The target is TrpR YerC/YecD from the Microgenomates group.

Target sequence: MQVSKRQVNPNLKKQIYQLLYQVLADIRSKKEAKTFLNEVLTEAELEMLAKRLGAAYYLDKGRSYSNIKTNLKLSSATISSVAEQMKKGKGFEIALNKIRAEEWASKWAEKITKGFKGKK

Starting nanobody, numbered sequentially along the chain: QVQLVESGGGLVQAGGSLRLSCAASGRTFNIKVMGWFRRAPGKEREFVATILWSSGNTFYTDSVKGRFTISRDHAKNTVSLQMNSLRPEDTAVYYCAALAVYFTGGKLQPSEYWGQGTRVTVSA

This is the structural model for those sequences.
């Protein structure tokens, strides 16, 4: 029995990647992102994406490899790969900056509810 | 970078309702919170309501809880304030506010944007 694998035409490969980038850039809400990710990805694909982002988040917060490994059920090799990519690339920084901005805004909103009187 | 335009103010009798609207334009992708503040005659500006843009979580000052509802529309980049059971004490200029968060040189840079205000008068 013969199994053959055919490589995707380079122009077609470029095209489908560009479609993916465009779709992601056009998602406008958390609800839309959730539906897209849950319905388009397999459970395993989504879990690994979420775990890689989670590892980057906890590394940024200063958690130990041991803590992250135990809580996220990741290998040390995966955690090291995420840590290296955080230092070398921009992808995790883009994501972490969005998370940091959201956390800052949430804290700001809580503070303004409790303490803002408009005295000045 | 962000412009806010309020609408929907006016004169209403006590017990009545008004709906304020605020449209954001410009670089709205970085907006993380929108909300409403008000300034009554002779008083300082006070917090009324906010909504977290992504989660939809809402926060209200105590005097408006149960009467006012803040909501958002992602497609139109608008925030609205439904004001029910209005009282004379609600008379104020209502300001739309937005908090955008940017990163410049790796540093978190919050910026506040304000509308011009819309007058709400509640008559006895």
């Amino acid at each position: 029995m013969q199994v053959s694998k055919r490589q995707v035409n380079p122009n077609l490969k470029k095209q489908i990647y560009q479609l993916l980038y465009q779709v992601l850039a056009d998602i406008r809400s958390k609800k839309e992102a959730k539906t897209f990710l849950n319905e388009v990805l397999t459970e395993a694909e989504l879990e690994m994406l979420a775990k890689r982002l989670g590892a980057a988040y906890y590394l940024d917060k200063g958690r130990s490899y041991s803590n992250i490994k135990t809580n996220l059920k990741l290998s040390s090799a995966t955690i090291s790969s995420v840590a290296e990519q955080m230092k070398k690339g921009k992808g995790f920084e883009i994501a972490l900056n969005k998370i940091r901005a959201e956390e800052w805004a949430s804290k700001w909103a809580e503070k303004i509810t409790k303490g803002f009187k408009g005295k000045k | 970078q962000v412009q806010l335009v309020e609408s929907g103010g006016g004169l209403v009798q006590a017990g009545g309702s008004l709906r304020l609207s605020c449209a954001a334009s410009g670089r709205t992708f970085n907006i993380k919170v929108m909300g409403w503040f008000r300034r009554a005659p002779g008083k300082e500006r006070e917090f009324v309501a906010t909504i977290l843009w992504s989660s939809g979580n809402t926060f209200y000052t105590d005097s408006v809880k149960g009467r006012f509802t803040i909501s958002r529309d992602h497609a139109k980049n608008t925030v609205s304030l439904q004001m029910n059971s209005l009282r004379p004490e609600d008379t104020a200029v209502y300001y739309c506010a937005a908090l955008a968060v940017y990163f410049t040189g790796g540093k978190l840079q919050p910026s506040e944007y304000w509308g011009q205000g819309t007058r709400v008068t509640v008559s006895a």

All structures and binding effects here are computed estimates, which experiments would have to confirm.

## Mutant 1: Leu52 to Phe

Q: The binder's Leu52, in CDR2, rests against target Ala105 and Ser106. Assume it becomes Phe. Is binding predicted to drop?

A: Yes, it is predicted to drop, and the starting design remains the running best. The mutant cannot be placed reliably on the target, so its contacts are unknown. The ring may be too bulky to fit against the target helix.

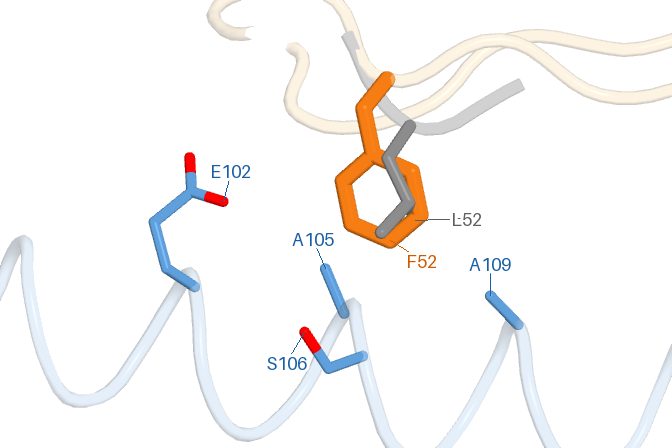
Leu52 to Phe, with the old side chain in gray, the new one in orange, and target Glu102, Ala105, Ser106 and Ala109 in blue. The close-ups each come from a single predicted structure, whose polar contacts are dashed; the text follows the consensus of the predictions, so the two can differ.

## Mutant 2: Lys32 to Arg, Pro110 to Asn

Q: Lys32 in CDR1 touches target Ala105, and Pro110 in CDR3 lies against target Trp104. Does changing them to Arg and Asn, respectively, strengthen predicted binding?

A: Yes, stronger binding is predicted, and both mutations are carried forward. Arg32 meets target Ala101 and Ala105 and forms a salt bridge with Glu102, despite the nearby positive charge of target Lys98. Asn110 only grazes target Trp104, while binder Glu44 trades its contact with target Lys119 for a salt bridge to Lys117. The arginine's bridge is a plausible cause, but this pair cannot isolate it.

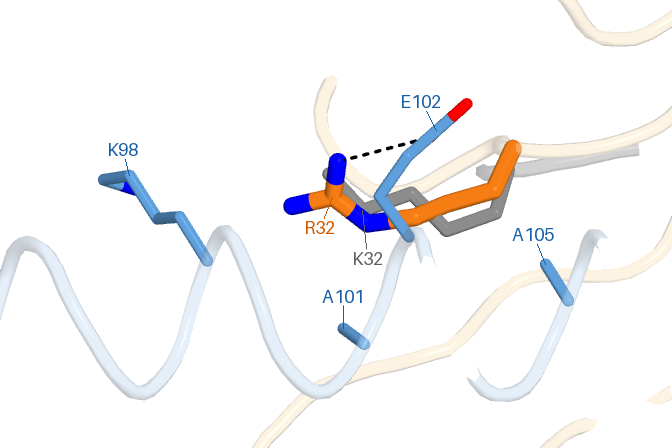
Lys32 to Arg, beside target Lys98, Ala101, Glu102 and Ala105.

## Mutant 3: Phe103 to Val

Q: Phe103 in CDR3 contacts target Asn97 and Arg100. What is the predicted binding consequence of Val here?

A: None. The mutant is roughly level with the running best and is not kept. Val103 retains only the contact with target Asn97, suggesting that the ring's reach to Arg100 adds little.

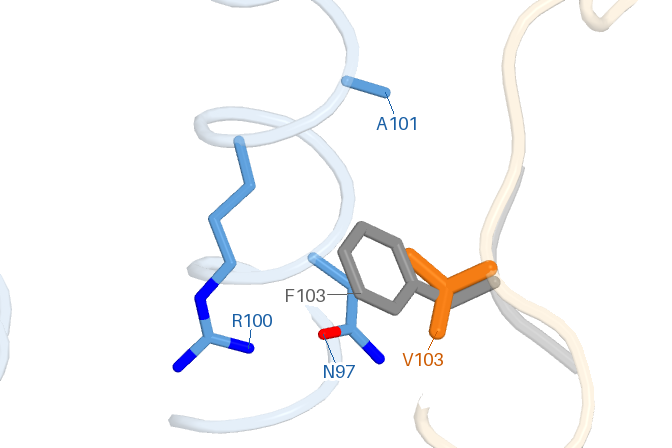
Phe103 to Val, near target Asn97, Arg100 and Ala101.

## Mutant 4: Thr50 to Arg

Q: Thr50 in CDR2 only brushes target Ala109. If the binder carried Arg here, would predicted binding get stronger?

A: No, it would be expected to weaken, so Thr50 stays. Arg50 reaches target Ala109 and Ile112, and several binder residues gain contact with target Phe116. However, binder Arg32 loses target Ala101, and binder Val33 loses target Trp108. A long, charged side chain probably suits this nonpolar patch poorly and shifts the fit.

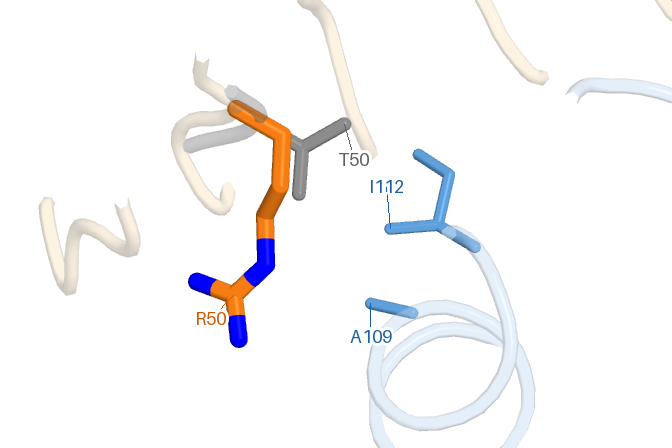
Thr50 to Arg, facing target Ala109 and Ile112.

## Mutant 5: Leu108 to Ile

Q: Leu108 in CDR3 leans on target Trp104. Suppose Ile replaces it. Is binding predicted to drop?

A: No, it is predicted to stay about level, and the running best is unchanged. Ile108 meets the same tryptophan, whose broad ring seems to accept either hydrophobic shape.

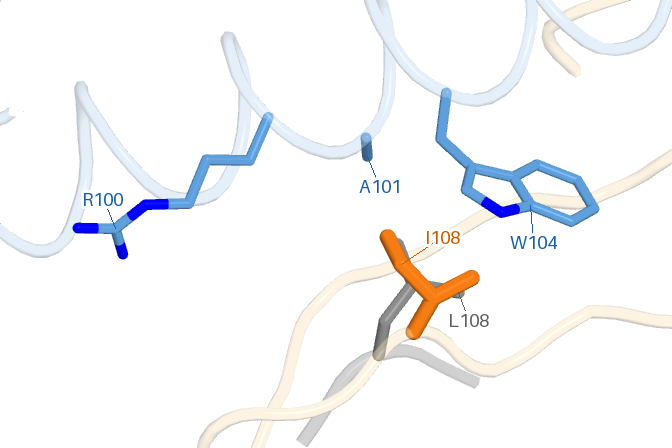
Leu108 to Ile, with target Arg100, Ala101 and Trp104.

## Mutant 6: Arg32 to Leu

Q: Arg32 in CDR1 lies across target Ala101 and Ala105 and pairs with Glu102. Does Leu here bring stronger predicted binding than the running best?

A: No, predicted binding weakens, and Arg32 stays. Leu32 touches both alanines and removes the like charge near target Lys98, but it cannot form the salt bridge. Although a few contacts elsewhere also shift, this suggests that pairing with target Glu102 outweighs any repulsion.

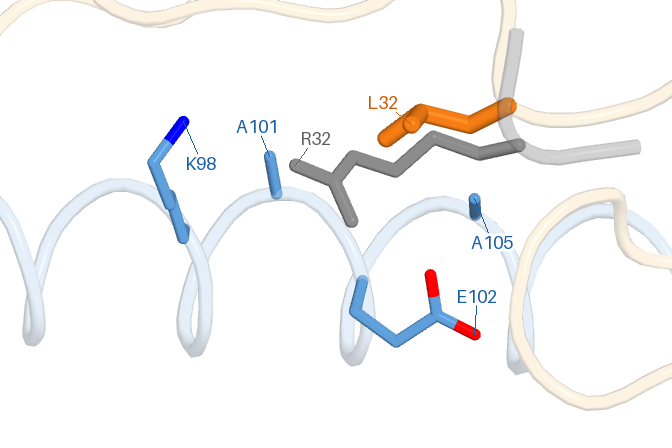
Arg32 to Leu, alongside target Lys98, Ala101, Glu102 and Ala105.

## Mutant 7: Phe29 to Asp, Arg32 to Ser

Q: In CDR1, Phe29 has no lasting contact with the target, while Arg32 engages target Ala101, Glu102 and Ala105. Which word describes the predicted effect of Asp29 with Ser32?

A: Decline. Neither mutation is kept. Ser32 loses the salt bridge and scarcely reaches the alanines, and a new hydrogen bond from binder Ser55 to target Glu102 apparently fails to compensate. Asp29 also stays off the target. It might unsettle the loop, but its share of the loss is unknown.

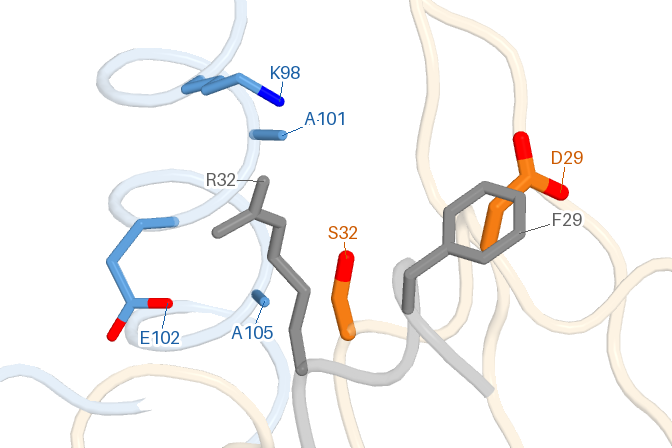
Phe29 to Asp and Arg32 to Ser, with target Lys98, Ala101, Glu102 and Ala105.

## Mutant 8: Val101 to Ile

Q: Val101 in CDR3 sits against target Ala101 and Trp104. If the binder carried Ile instead, would predicted binding get stronger?

A: No, it would be expected to stay about the same, so Val101 remains. Ile101 also reaches target Ala105, while contacts elsewhere are both gained and lost. Valine may already supply most of the useful packing here.

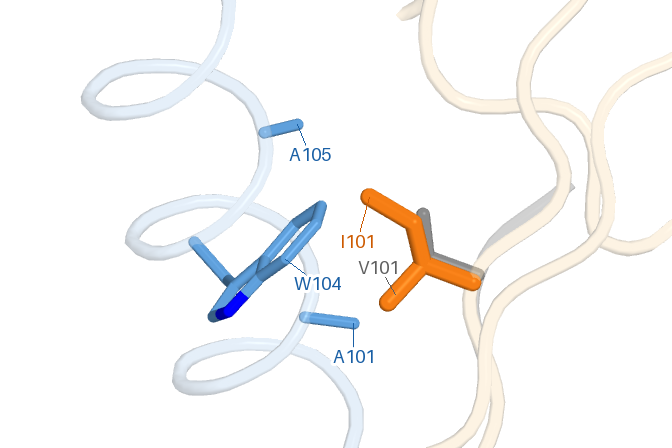
Val101 to Ile, against target Ala101, Trp104 and Ala105.

## Mutant 9: Ser55 to His, Phe103 to Leu

Q: Ser55 in CDR2 skims target Glu102, and Phe103 in CDR3 meets target Asn97 and Arg100. Assume His55 and Leu103 are introduced together. Is binding predicted to drop?

A: Yes, it is predicted to drop sharply, and both are discarded. No dependable model of the complex emerges to explain the loss. Since Val was tolerated at binder position 103, crowding by His55 is a reasonable suspicion, though neither mutation is tested alone.

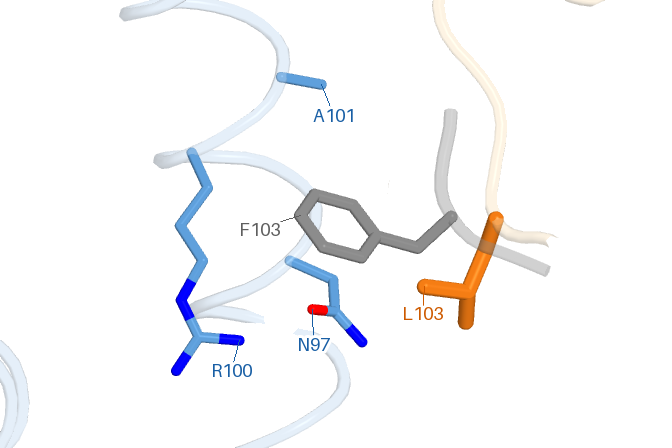
Phe103 to Leu, near target Asn97, Arg100 and Ala101.

## Mutant 10: Leu52 to Tyr

Q: In the running best, Leu52 of CDR2 touches target Ser106. Does Tyr here bring about stronger predicted binding?

A: No, predicted binding weakens greatly, and Leu52 stays. As with Phe, the binder's placement is too uncertain to read contacts from. Both results suggest too little room for an aromatic ring.

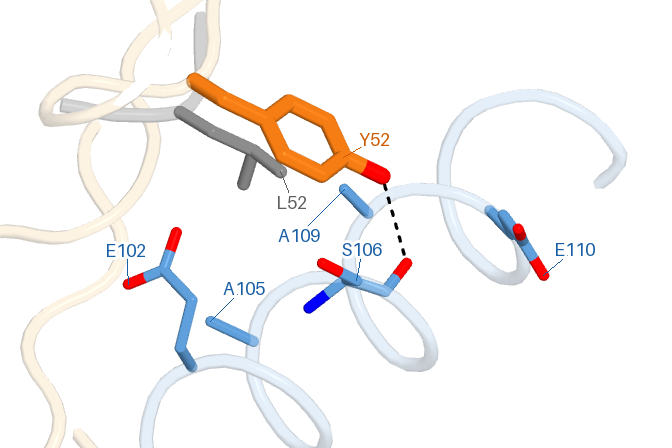
Leu52 to Tyr, with target Glu102, Ala105, Ser106, Ala109 and Glu110.

## Mutant 11: Arg32 to Asn, Asn110 to Pro

Q: Arg32 in CDR1 bridges to target Glu102 and covers Ala101 and Ala105, while Asn110 in CDR3 grazes target Trp104. What is predicted for Asn32 with Pro110?

A: Decline. The running best stands. Pro110 restores fuller contact with target Trp104, and Asn32 keeps both alanines but loses the salt bridge. That loss is the likelier cause, given the result with Leu32 alone.

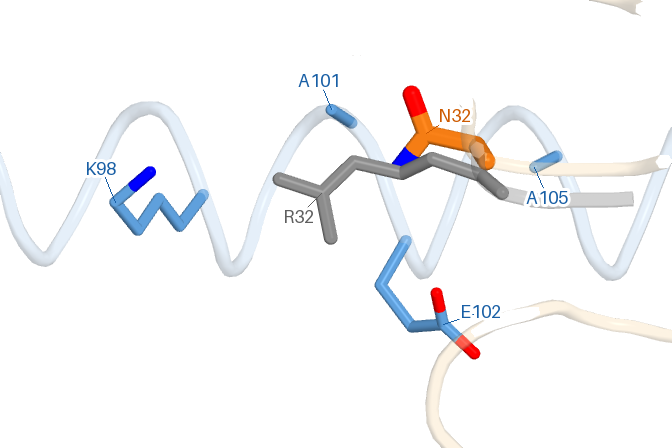
Arg32 to Asn, beside target Lys98, Ala101, Glu102 and Ala105.

## Mutant 12: Thr104 to Val

Q: The binder's Thr104, in CDR3, makes no consistent contact with the target. If it were Val, would predicted binding get stronger?

A: Yes, it is predicted to strengthen, and Val104 joins the running best. Valine makes no consistent contact either, so the contacts do not explain the gain. Replacing a hydroxyl with a methyl group might favor the loop's bound shape.

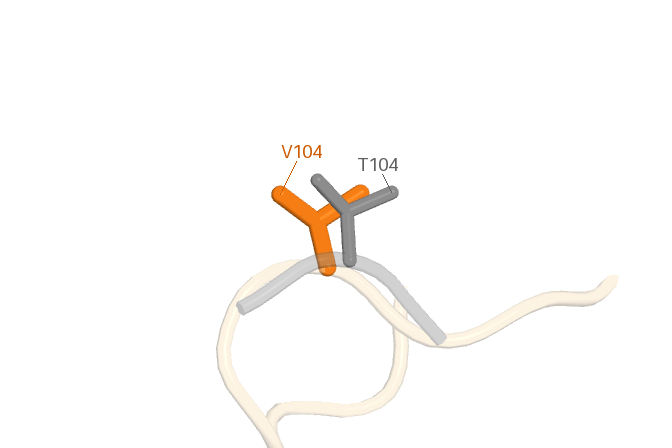
Thr104 to Val, with no target residue near enough to be drawn.

## Mutant 13: Leu99 to Val, Asn110 to Pro

Q: In CDR3, Leu99 rests on target Trp108, and Asn110 now lies against target Trp104. Suppose they become Val and Pro, respectively. Is binding predicted to drop?

A: No, it is predicted to hold roughly level, and neither mutation is adopted. Val99 touches both tryptophans and Pro110 keeps target Trp104, while binder Arg32 loses target Ala105. Both changes may be tolerated, or their effects may cancel.

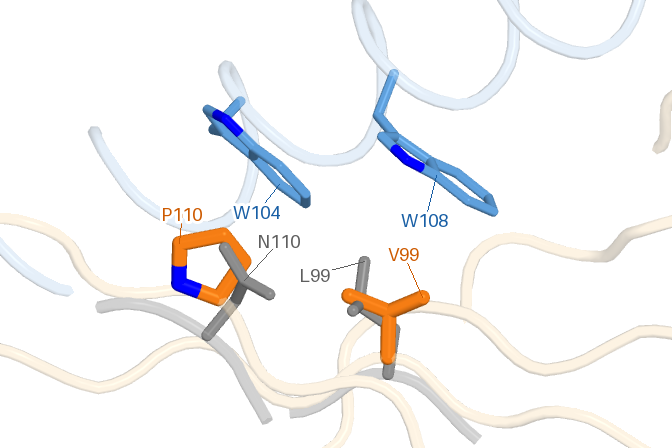
Leu99 to Val and Asn110 to Pro, with target Trp104 and Trp108.

## Mutant 14: Ser54 to Ile, Glu112 to Ile

Q: Ser54 in CDR2 just reaches target Lys30 and Glu102, and Glu112 in CDR3 has no stable target contact. Does Ile at both positions strengthen predicted binding?

A: Yes, stronger binding is predicted, and this becomes the running best. Ile54 packs against target Lys30 and Glu102, and binder Ile112 settles on target Trp108. Binder Leu99 adds target Trp104 and Ala105, and framework Trp114 meets target Phe116. Broader nonpolar packing probably helps, since even charged residues offer carbon chains to lean on, but neither mutation can be credited separately.

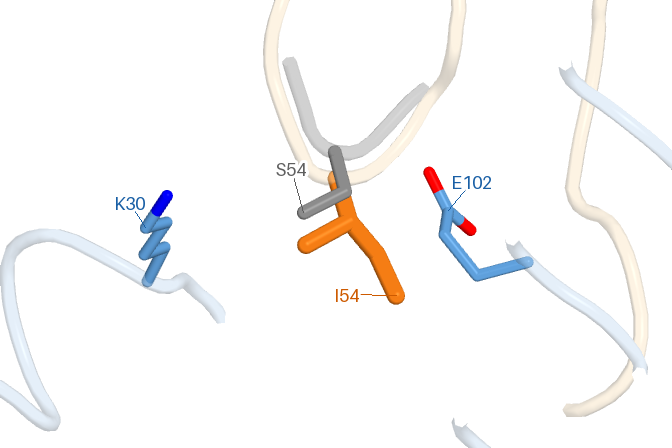
Ser54 to Ile, next to target Lys30 and Glu102.

## Mutant 15: Ser55 to Lys

Q: Ser55 in CDR2 makes only glancing contact with target Glu102. What is the predicted consequence of Lys here?

A: None. The two designs are about equal, and Ser55 stays. Lys55 lies against target Glu102 without a modelled salt bridge, perhaps because binder Arg32 already pairs with that charge.

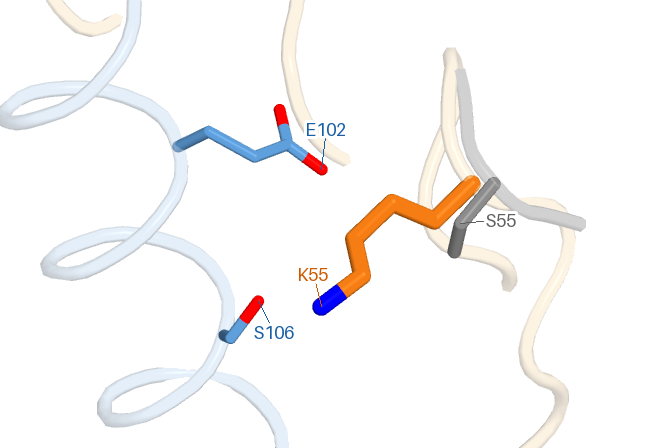
Ser55 to Lys, near target Glu102 and Ser106.

## The overall best design

Mutant 14 is the overall best, carrying Lys32 to Arg, Ser54 to Ile, Thr104 to Val, Pro110 to Asn and Glu112 to Ile. It is predicted to bind far better than the starting design, with moderate confidence in the modelled interface.

Final sequence: QVQLVESGGGLVQAGGSLRLSCAASGRTFNIRVMGWFRRAPGKEREFVATILWISGNTFYTDSVKGRFTISRDHAKNTVSLQMNSLRPEDTAVYYCAALAVYFVGGKLQNSIYWGQGTRVTVSA

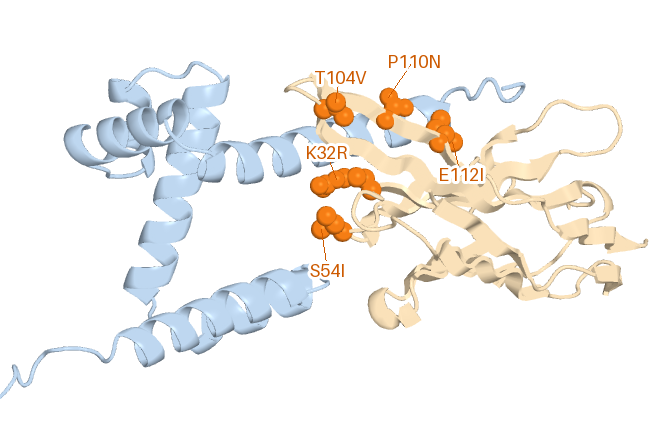
The whole final complex, with the target in pale blue, the binder in pale orange, and side chains that differ from the start as orange spheres.

## What this target wants from a binder

The predictions favor a largely hydrophobic surface along the target's helical stretch from Asn97 to Thr113. Binder Val33, Leu99, Val101, Leu108 and Ile112 cover target Trp104 and Trp108, and the modest aliphatic swaps tried there change little. The binder's aromatic Phe37, Phe47, Phe59 and Trp114 extend the interface from target Ala109 to Phe116.

At binder position 32, they favor Arg, which can both pack on the helix and pair with target Glu102. They also favor Ile at binder positions 54 and 112, tested only together, and Val at 104, for reasons the contacts leave open.

The changes to avoid in the binder, on these predictions, are neutral replacements for Arg32, aromatic rings in place of Leu52, Arg at position 50, and His55 combined with Leu103.